Student: What surface of the target does this binder cover?

Tutor: The target is an acyl carrier protein from Paenibacillus. The binder, a helical miniprotein of 89 residues, covers a largely helical patch where hydrophobic side chains lie among acidic ones. All structures and outcomes here come from computation, not experiment.

Student: These are the sequences I have.

Target: MDIGNQVRMLMSVDGCGILQAGEIQDTRTLYDIGLDSLRFMELVILLEERFGIELPDDILEVEPETMVSDIIGAVEACLIKKREQSSYGLTGDEANG

Starting binder: SKEYQERMLNNFEEALKKDPEATLKKLKIALKNAIKFGMPKDQMEFLLNVYDIISKRAAEMKGLSPKTLKTIEEAKELKKELEKAAKEQ

Folding the sequences together gives this model.
Amino acid sequence: MDIGNQVRMLMSVDGCGILQAGEIQDTRTLYDIGLDSLRFMELVILLEERFGIELPDDILEVEPETMVSDIIGAVEACLIKKREQSSYGLTGDEANG
Amino acid sequence: SKEYQERMLNNFEEALKKDPEATLKKLKIALKNAIKFGMPKDQMEFLLNVYDIISKRAAEMKGLSPKTLKTIEEAKELKKELEKAAKEQ
Repeated sequence: MDIGNQVRMLMSVDGCGILQAGEIQDTRTLYDIGLDSLRFMELVILLEERFGIELPDDILEVEPETMVSDIIGAVEACLIKKREQSSYGLTGDEANG
Repeated sequence: SKEYQERMLNNFEEALKKDPEATLKKLKIALKNAIKFGMPKDQMEFLLNVYDIISKRAAEMKGLSPKTLKTIEEAKELKKELEKAAKEQ
């Protein structure tokens, strides 16, 4: 729903990046929008804290062609998995943490 | 700049408190990515400084798991490799 907007906001000057959120399109690469390896790890920290997730290592080991949409998709996949793990059979809290 | 660097260090310090292993792993992978893809010398030096500060903070913590300590040792080797790359630039 608004996951993509939240991720793009965290990639922007309002988070760890150098561009306005509106300049961050899904098909641009992370390096094209100015996210070097250190800024990217700050982004991962921000994403994991915002969404209560743990991104997998293969996402952290980026490639030059890694796109904004790849990160959004990884966040969405983690949220789906988190929901399935917390939504049934356990005495845990609500899915959103 | 300077404000960016302080904000990023604070974010890493807060993450370290919550999950030392995950945070140190992120820094290890950041070192690996920097070696693989390169980065400007000044940025390499800042990454190395972030690692040094965060690993020192981690050493002051108690109860670090053996896995976390192993991650620190693995990152030390990548740090040395990145230091070489920074000198050759």

In the first trial, does arginine in place of the binder's Lys26 improve binding?

Tutor: No, it is predicted to bind far worse. Lys26, on the binder's second helix, lies against the target's Met41, Val44 and Ile45 and forms a salt bridge with Glu48. Arginine keeps the bridge but, of those three, touches only Met41, so charge alone seems insufficient. The starting design remains the current lead.

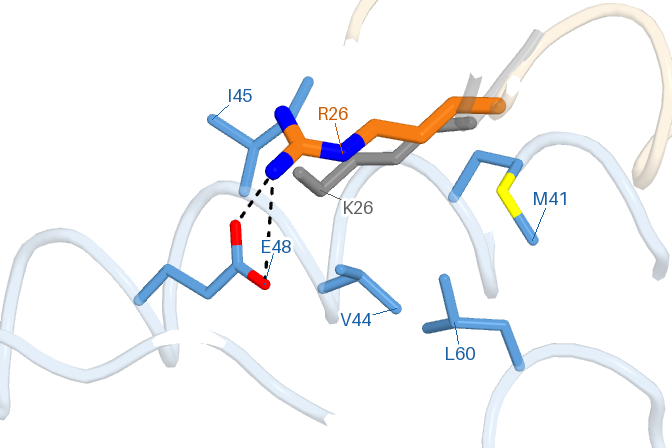
Arginine in place of Lys26 near the target's Met41, Val44, Ile45 and Glu48, with the old side chain gray, the new one orange and target residues blue. Only one of the repeated predictions is pictured each time, with dashes for its possible hydrogen bonds; the text goes by what most predictions agree on, which may be fewer bonds.

Student: Does lysine in place of Phe12 strengthen the binder's hold?

Tutor: No, predicted binding gets much weaker. Phe12, on the first helix, rests on the target's Leu38, Met41 and Ile45. With lysine, no reliable binding arrangement emerges, probably because a charge is costly to bury among those hydrophobic side chains.

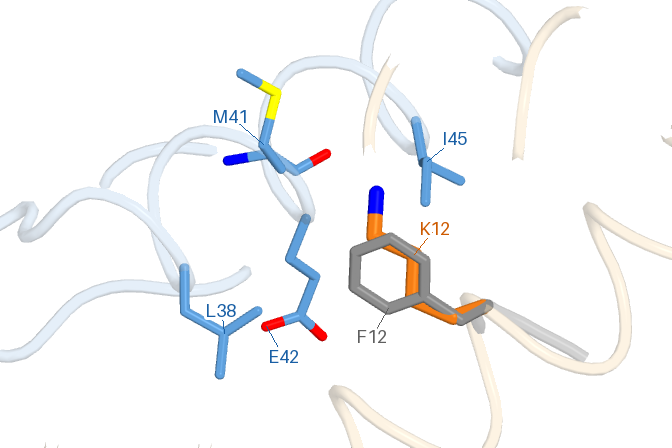
Lysine in place of Phe12, laid onto the earlier pose, with the target's Leu38, Met41 and Ile45.

Student: Would you expect valine in place of Ala30 to destabilise the complex?

Tutor: Yes, the complex is predicted to be less stable. Like alanine, valine on the second helix touches the target's Met41, and it adds a backbone hydrogen bond to Ser37. But the binder's Phe12 loses the target's Leu38, suggesting that the branched side chain disturbs a close fit.

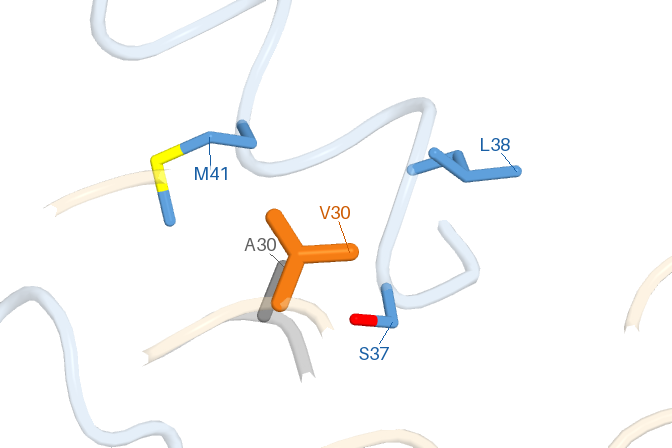
Valine in place of Ala30, with the target's Ser37, Leu38 and Met41.

Student: Is leucine in place of Lys26 something I'd regret ordering?

Tutor: Probably; predicted binding gets worse. Leucine preserves the contacts with the target's Met41, Val44 and Ile45 but cannot pair with Glu48, and the binder's Phe12 again leaves Leu38. Taken with arginine, this suggests the position needs both hydrophobic contact and charge.

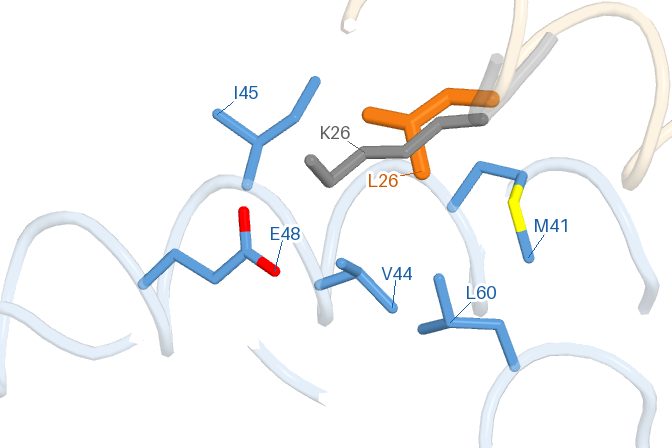
Leucine in place of Lys26, with the target's Met41, Val44, Ile45 and Glu48.

Student: Does leucine in place of Met8 make it bind better?

Tutor: No, predicted binding stays about the same. Met8, on the first helix, touches the target's Leu38 and Glu42. Leucine keeps only Leu38, so the other contact appears dispensable. No mutation has been carried forward so far.

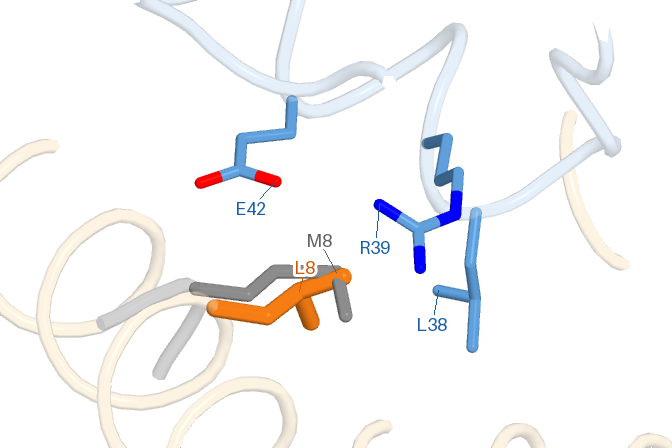
Leucine in place of Met8, with the target's Leu38, Arg39 and Glu42.

Student: Does glutamate in place of Asn11 tighten the hold on the target?

Tutor: Yes, it is predicted to strengthen binding. Asn11, on the first helix, hydrogen bonds to the target's Glu42. Glutamate gives up that bond and lies against Glu42, bringing two negative charges together. That would normally be unfavorable, so the contacts don't explain the gain. This design becomes the current lead.

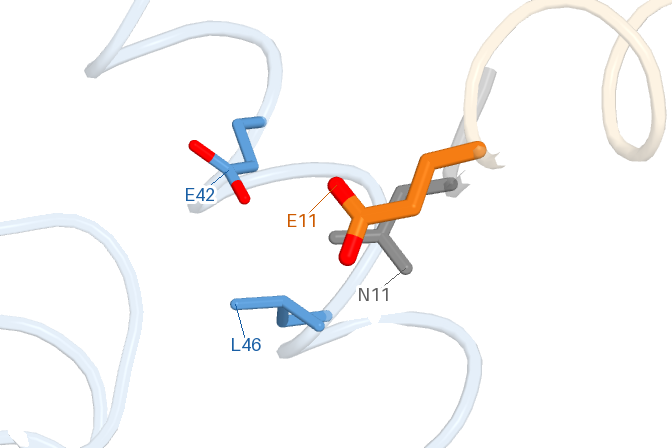
Glutamate in place of Asn11, with the target's Glu42 and Leu46.

Student: Would methionine in place of Ile29 destabilise the complex?

Tutor: Yes, the modelled complex is less stable. From the second helix, Ile29 touches the target's Met41, Leu60 and Glu61. Methionine keeps the latter two but loses Met41, which may leave that hydrophobic side chain less well covered. The current lead keeps isoleucine.

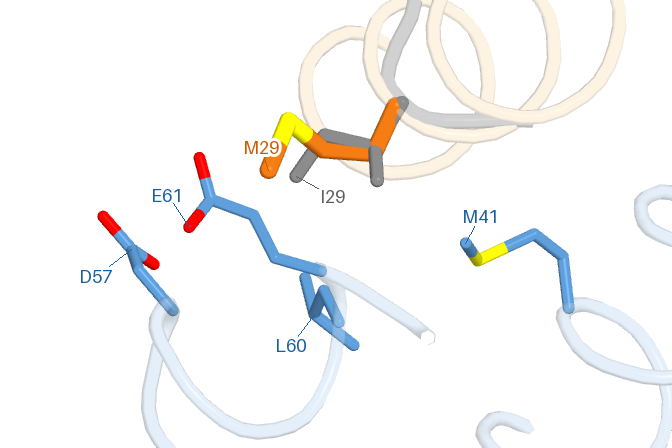
Methionine in place of Ile29, with the target's Met41, Leu60 and Glu61.

Student: Would I regret ordering asparagine in place of Lys26?

Tutor: Probably; predicted binding is far worse. Short, polar asparagine only grazes the target's Val44, giving up both the hydrophobic contacts and the salt bridge. The binder's Phe12, Lys25 and Ile29 each lose a contact too, and new hydrogen bonds from its Tyr4 to the target's backbone apparently cannot compensate.

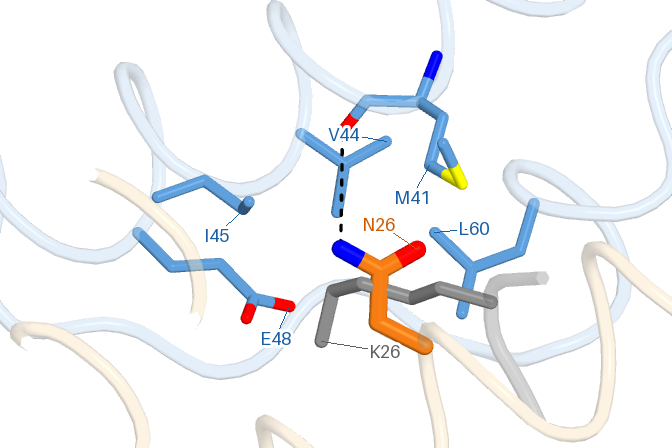
Asparagine in place of Lys26, with the target's Met41, Val44, Ile45 and Glu48.

Student: Does asparagine in place of Leu27 improve binding?

Tutor: No, it is predicted to bind much worse. Leu27, on the second helix, only brushes the target's Leu38. Asparagine makes no lasting contact, and the binder's Phe12 loses Leu38 as well. So little direct contact hardly explains such a drop; perhaps leucine supports the binder's own core.

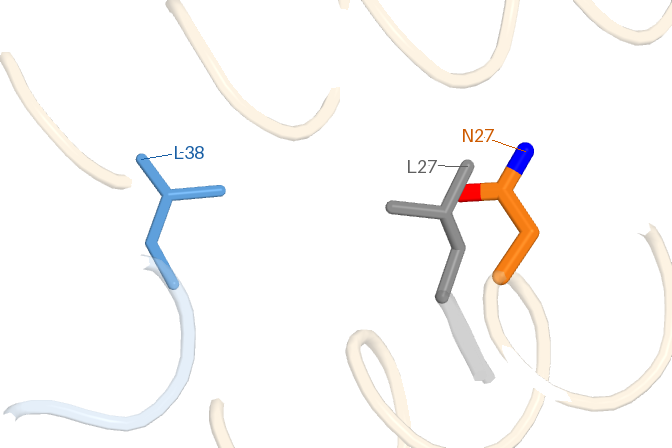
Asparagine in place of Leu27, with the target's Leu38.

Student: Does glutamine in place of Ala30 strengthen the hold?

Tutor: No, predicted binding gets far weaker. In the current lead, Ala30 sits against the target's Ser37, with a backbone hydrogen bond to it. Glutamine yields no dependable pose. As with valine, the likely problem is lack of room.

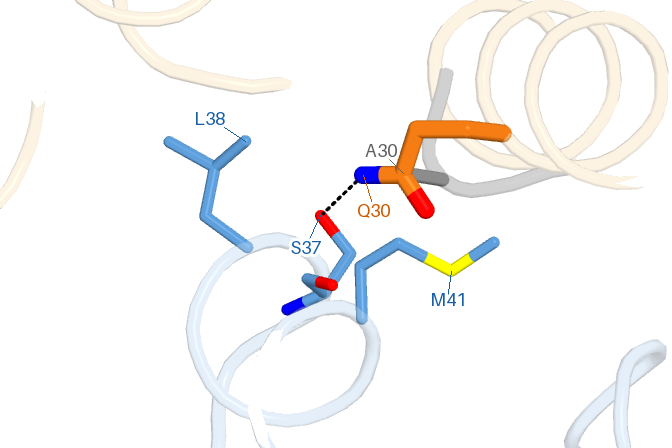
Glutamine in place of Ala30, with the target's Ser37, Leu38 and Met41.

Student: Would you expect tyrosine in place of both Lys26 and Leu47 to destabilise the complex?

Tutor: Yes, the predicted destabilisation is large. Tyr26 keeps lysine's hydrophobic contacts and adds the target's Leu60, but trades the Glu48 salt bridge for a hydrogen bond. On the third helix, Tyr47 touches the target's Leu38 as leucine does and adds hydrogen bonds to Asp36, Ser37 and the nearby backbone. Meanwhile the binder's Arg7 loses a salt bridge with the target's Glu42. This trial cannot divide the blame between the mutations, and neither is kept.

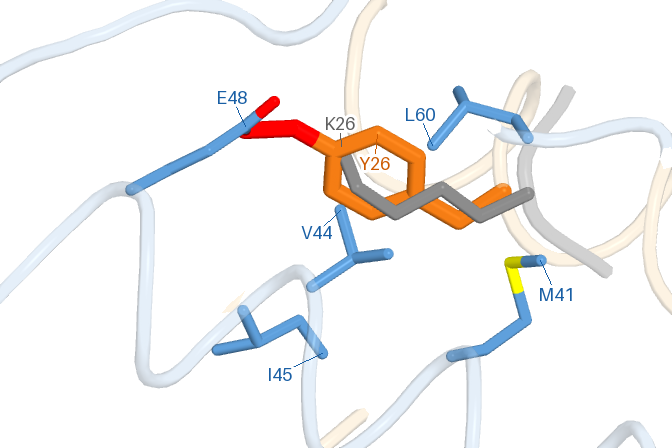
Tyrosine in place of Lys26, with the target's Met41, Val44, Ile45, Glu48 and Leu60.

Student: Is tyrosine in place of Glu11 an order I'd regret?

Tutor: Probably; binding is expected to be far worse. Tyrosine still lies against the target's Glu42 and removes the closeness of like charges, which ought to help. Again the contacts at this position don't account for the result, and glutamate stays.

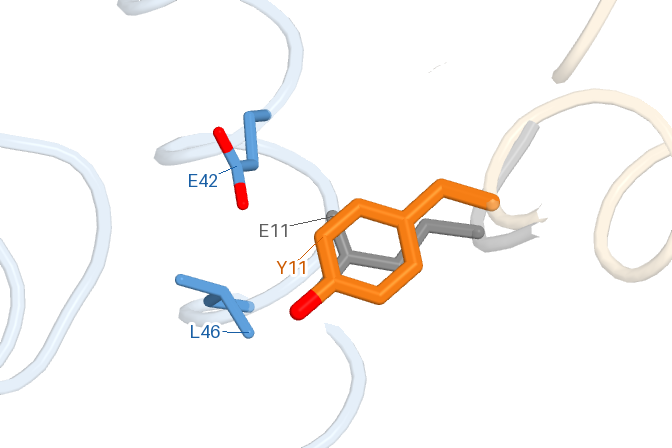
Tyrosine in place of Glu11, with the target's Glu42 and Leu46.

Student: Do methionine in place of Ile29 and lysine in place of Asn33 together improve binding?

Tutor: Yes, predicted binding goes up, and this becomes the current lead. Asn33, on the second helix, hydrogen bonds to the backbone of the target's Leu60. Lysine keeps that bond, adds one to the backbone of Val62, and lies along Ser37, Met41 and Glu61. Elsewhere, the binder's Tyr4 gains hydrogen bonds to the target's Arg39 and Glu42, while its Lys32 loses a salt bridge with Glu61.

Student: How does that square with methionine on its own?

Tutor: Met29 still misses the target's Met41, but Lys33 now touches it. Since methionine alone fares worse, lysine plausibly drives the gain, though without a trial of lysine alone the pair may depend on each other.

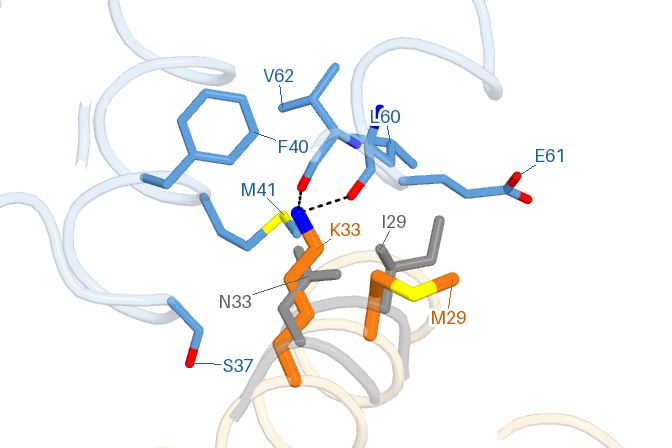
Lysine in place of Asn33 and methionine in place of Ile29, with the target's Ser37, Met41, Leu60, Glu61 and Val62.

Student: Does tyrosine in place of Lys26, by itself, strengthen the hold?

Tutor: No, predicted binding gets much weaker. Both side chains touch the target's Met41, Val44, Ile45 and now Leu60, but tyrosine offers Glu48 only a hydrogen bond. The binder's Arg7 also loses its bond to the backbone of the target's Gly15. The missing charge probably matters, and since leucine costs less in its trial, the ring's bulk may too.

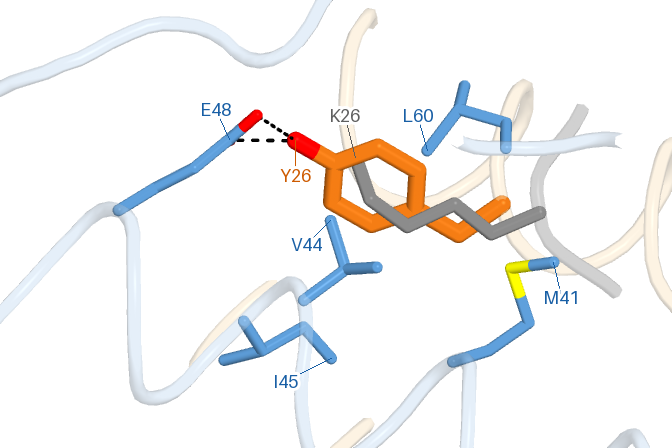
Tyrosine in place of Lys26, with the target's Met41, Val44, Ile45, Glu48 and Leu60.

Student: Would you expect tyrosine in place of Ala30 to destabilise the complex?

Tutor: Yes, the modelled complex is far less stable, and the binder shifts position. Where alanine meets the target's Ser37, tyrosine touches Met41 and Ile45 and hydrogen bonds to Glu42. The binder's Tyr4 and Glu11 stop resting against that glutamate. The ring seems to find room only by displacing the interface.

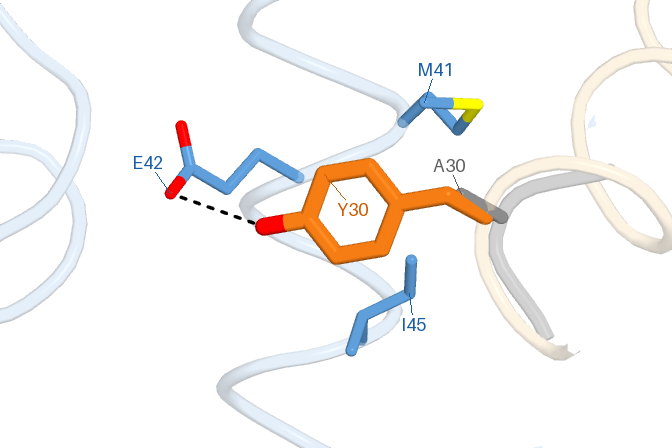
Tyrosine in place of Ala30, the old binder laid onto the new pose, with the target's Met41, Glu42 and Ile45.

Student: Would I regret ordering serine in place of Val50?

Tutor: Probably; predicted binding gets far worse, with no trustworthy pose. Val50 joins Phe46 and Leu47 on the binder's third helix in covering the target's Leu38. Small, polar serine presumably leaves a gap in that hydrophobic cluster.

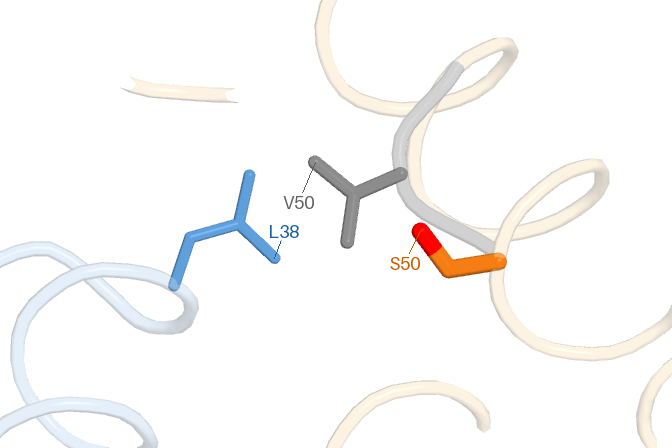
Serine in place of Val50, with the target's Leu38.

Student: Does tyrosine in place of Asn49 make it bind better?

Tutor: Yes, predicted binding goes up, and this becomes the current lead. Neither side chain at this third-helix position makes lasting contact with the target, so the interface offers no explanation. An effect on the binder's own fold is possible.

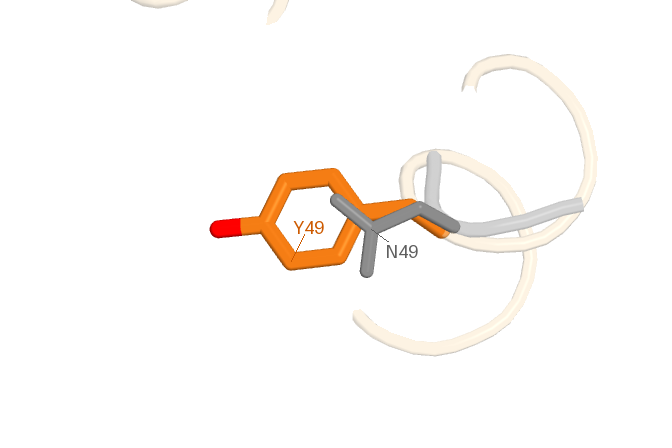
Tyrosine in place of Asn49, with no target residue close enough to be drawn.

Student: Which design comes out best overall?

Tutor: That one, carrying Glu11, Met29, Lys33 and Tyr49. It is predicted to bind far better than the start, with a confidently modelled interface.

Final binder: SKEYQERMLNEFEEALKKDPEATLKKLKMALKKAIKFGMPKDQMEFLLYVYDIISKRAAEMKGLSPKTLKTIEEAKELKKELEKAAKEQ

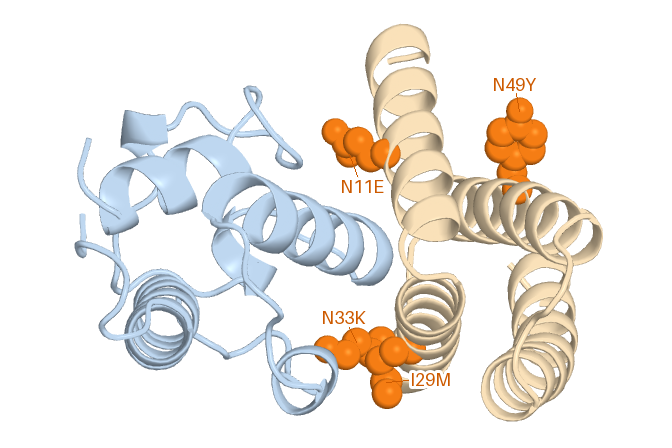
The final complex, with the target pale blue, the binder pale orange and side chains that differ from the start as orange spheres.

Student: So what does this target want from a binder?

Tutor: The predictions favor hydrophobic cover for the target's Leu38, Met41 and Ile45, notably from the binder's Phe12 and Val50, with Leu27 perhaps supporting them. Position 8 accepts methionine or leucine. At 26 they favor lysine, whose slim chain crosses hydrophobic residues while its charge meets the target's Glu48. Position 30 suits tiny alanine. Lysine at 33, paired with methionine at 29, reaches the target's backbone at Leu60 and Val62. Glu11 and Tyr49 are favored for reasons the contacts leave open.

The predictions argue against polar or charged replacements at binder positions 12, 27 and 50, larger side chains at 30, tyrosine at 11, and substitutes at 26 that sacrifice either the hydrophobic contact or the charge.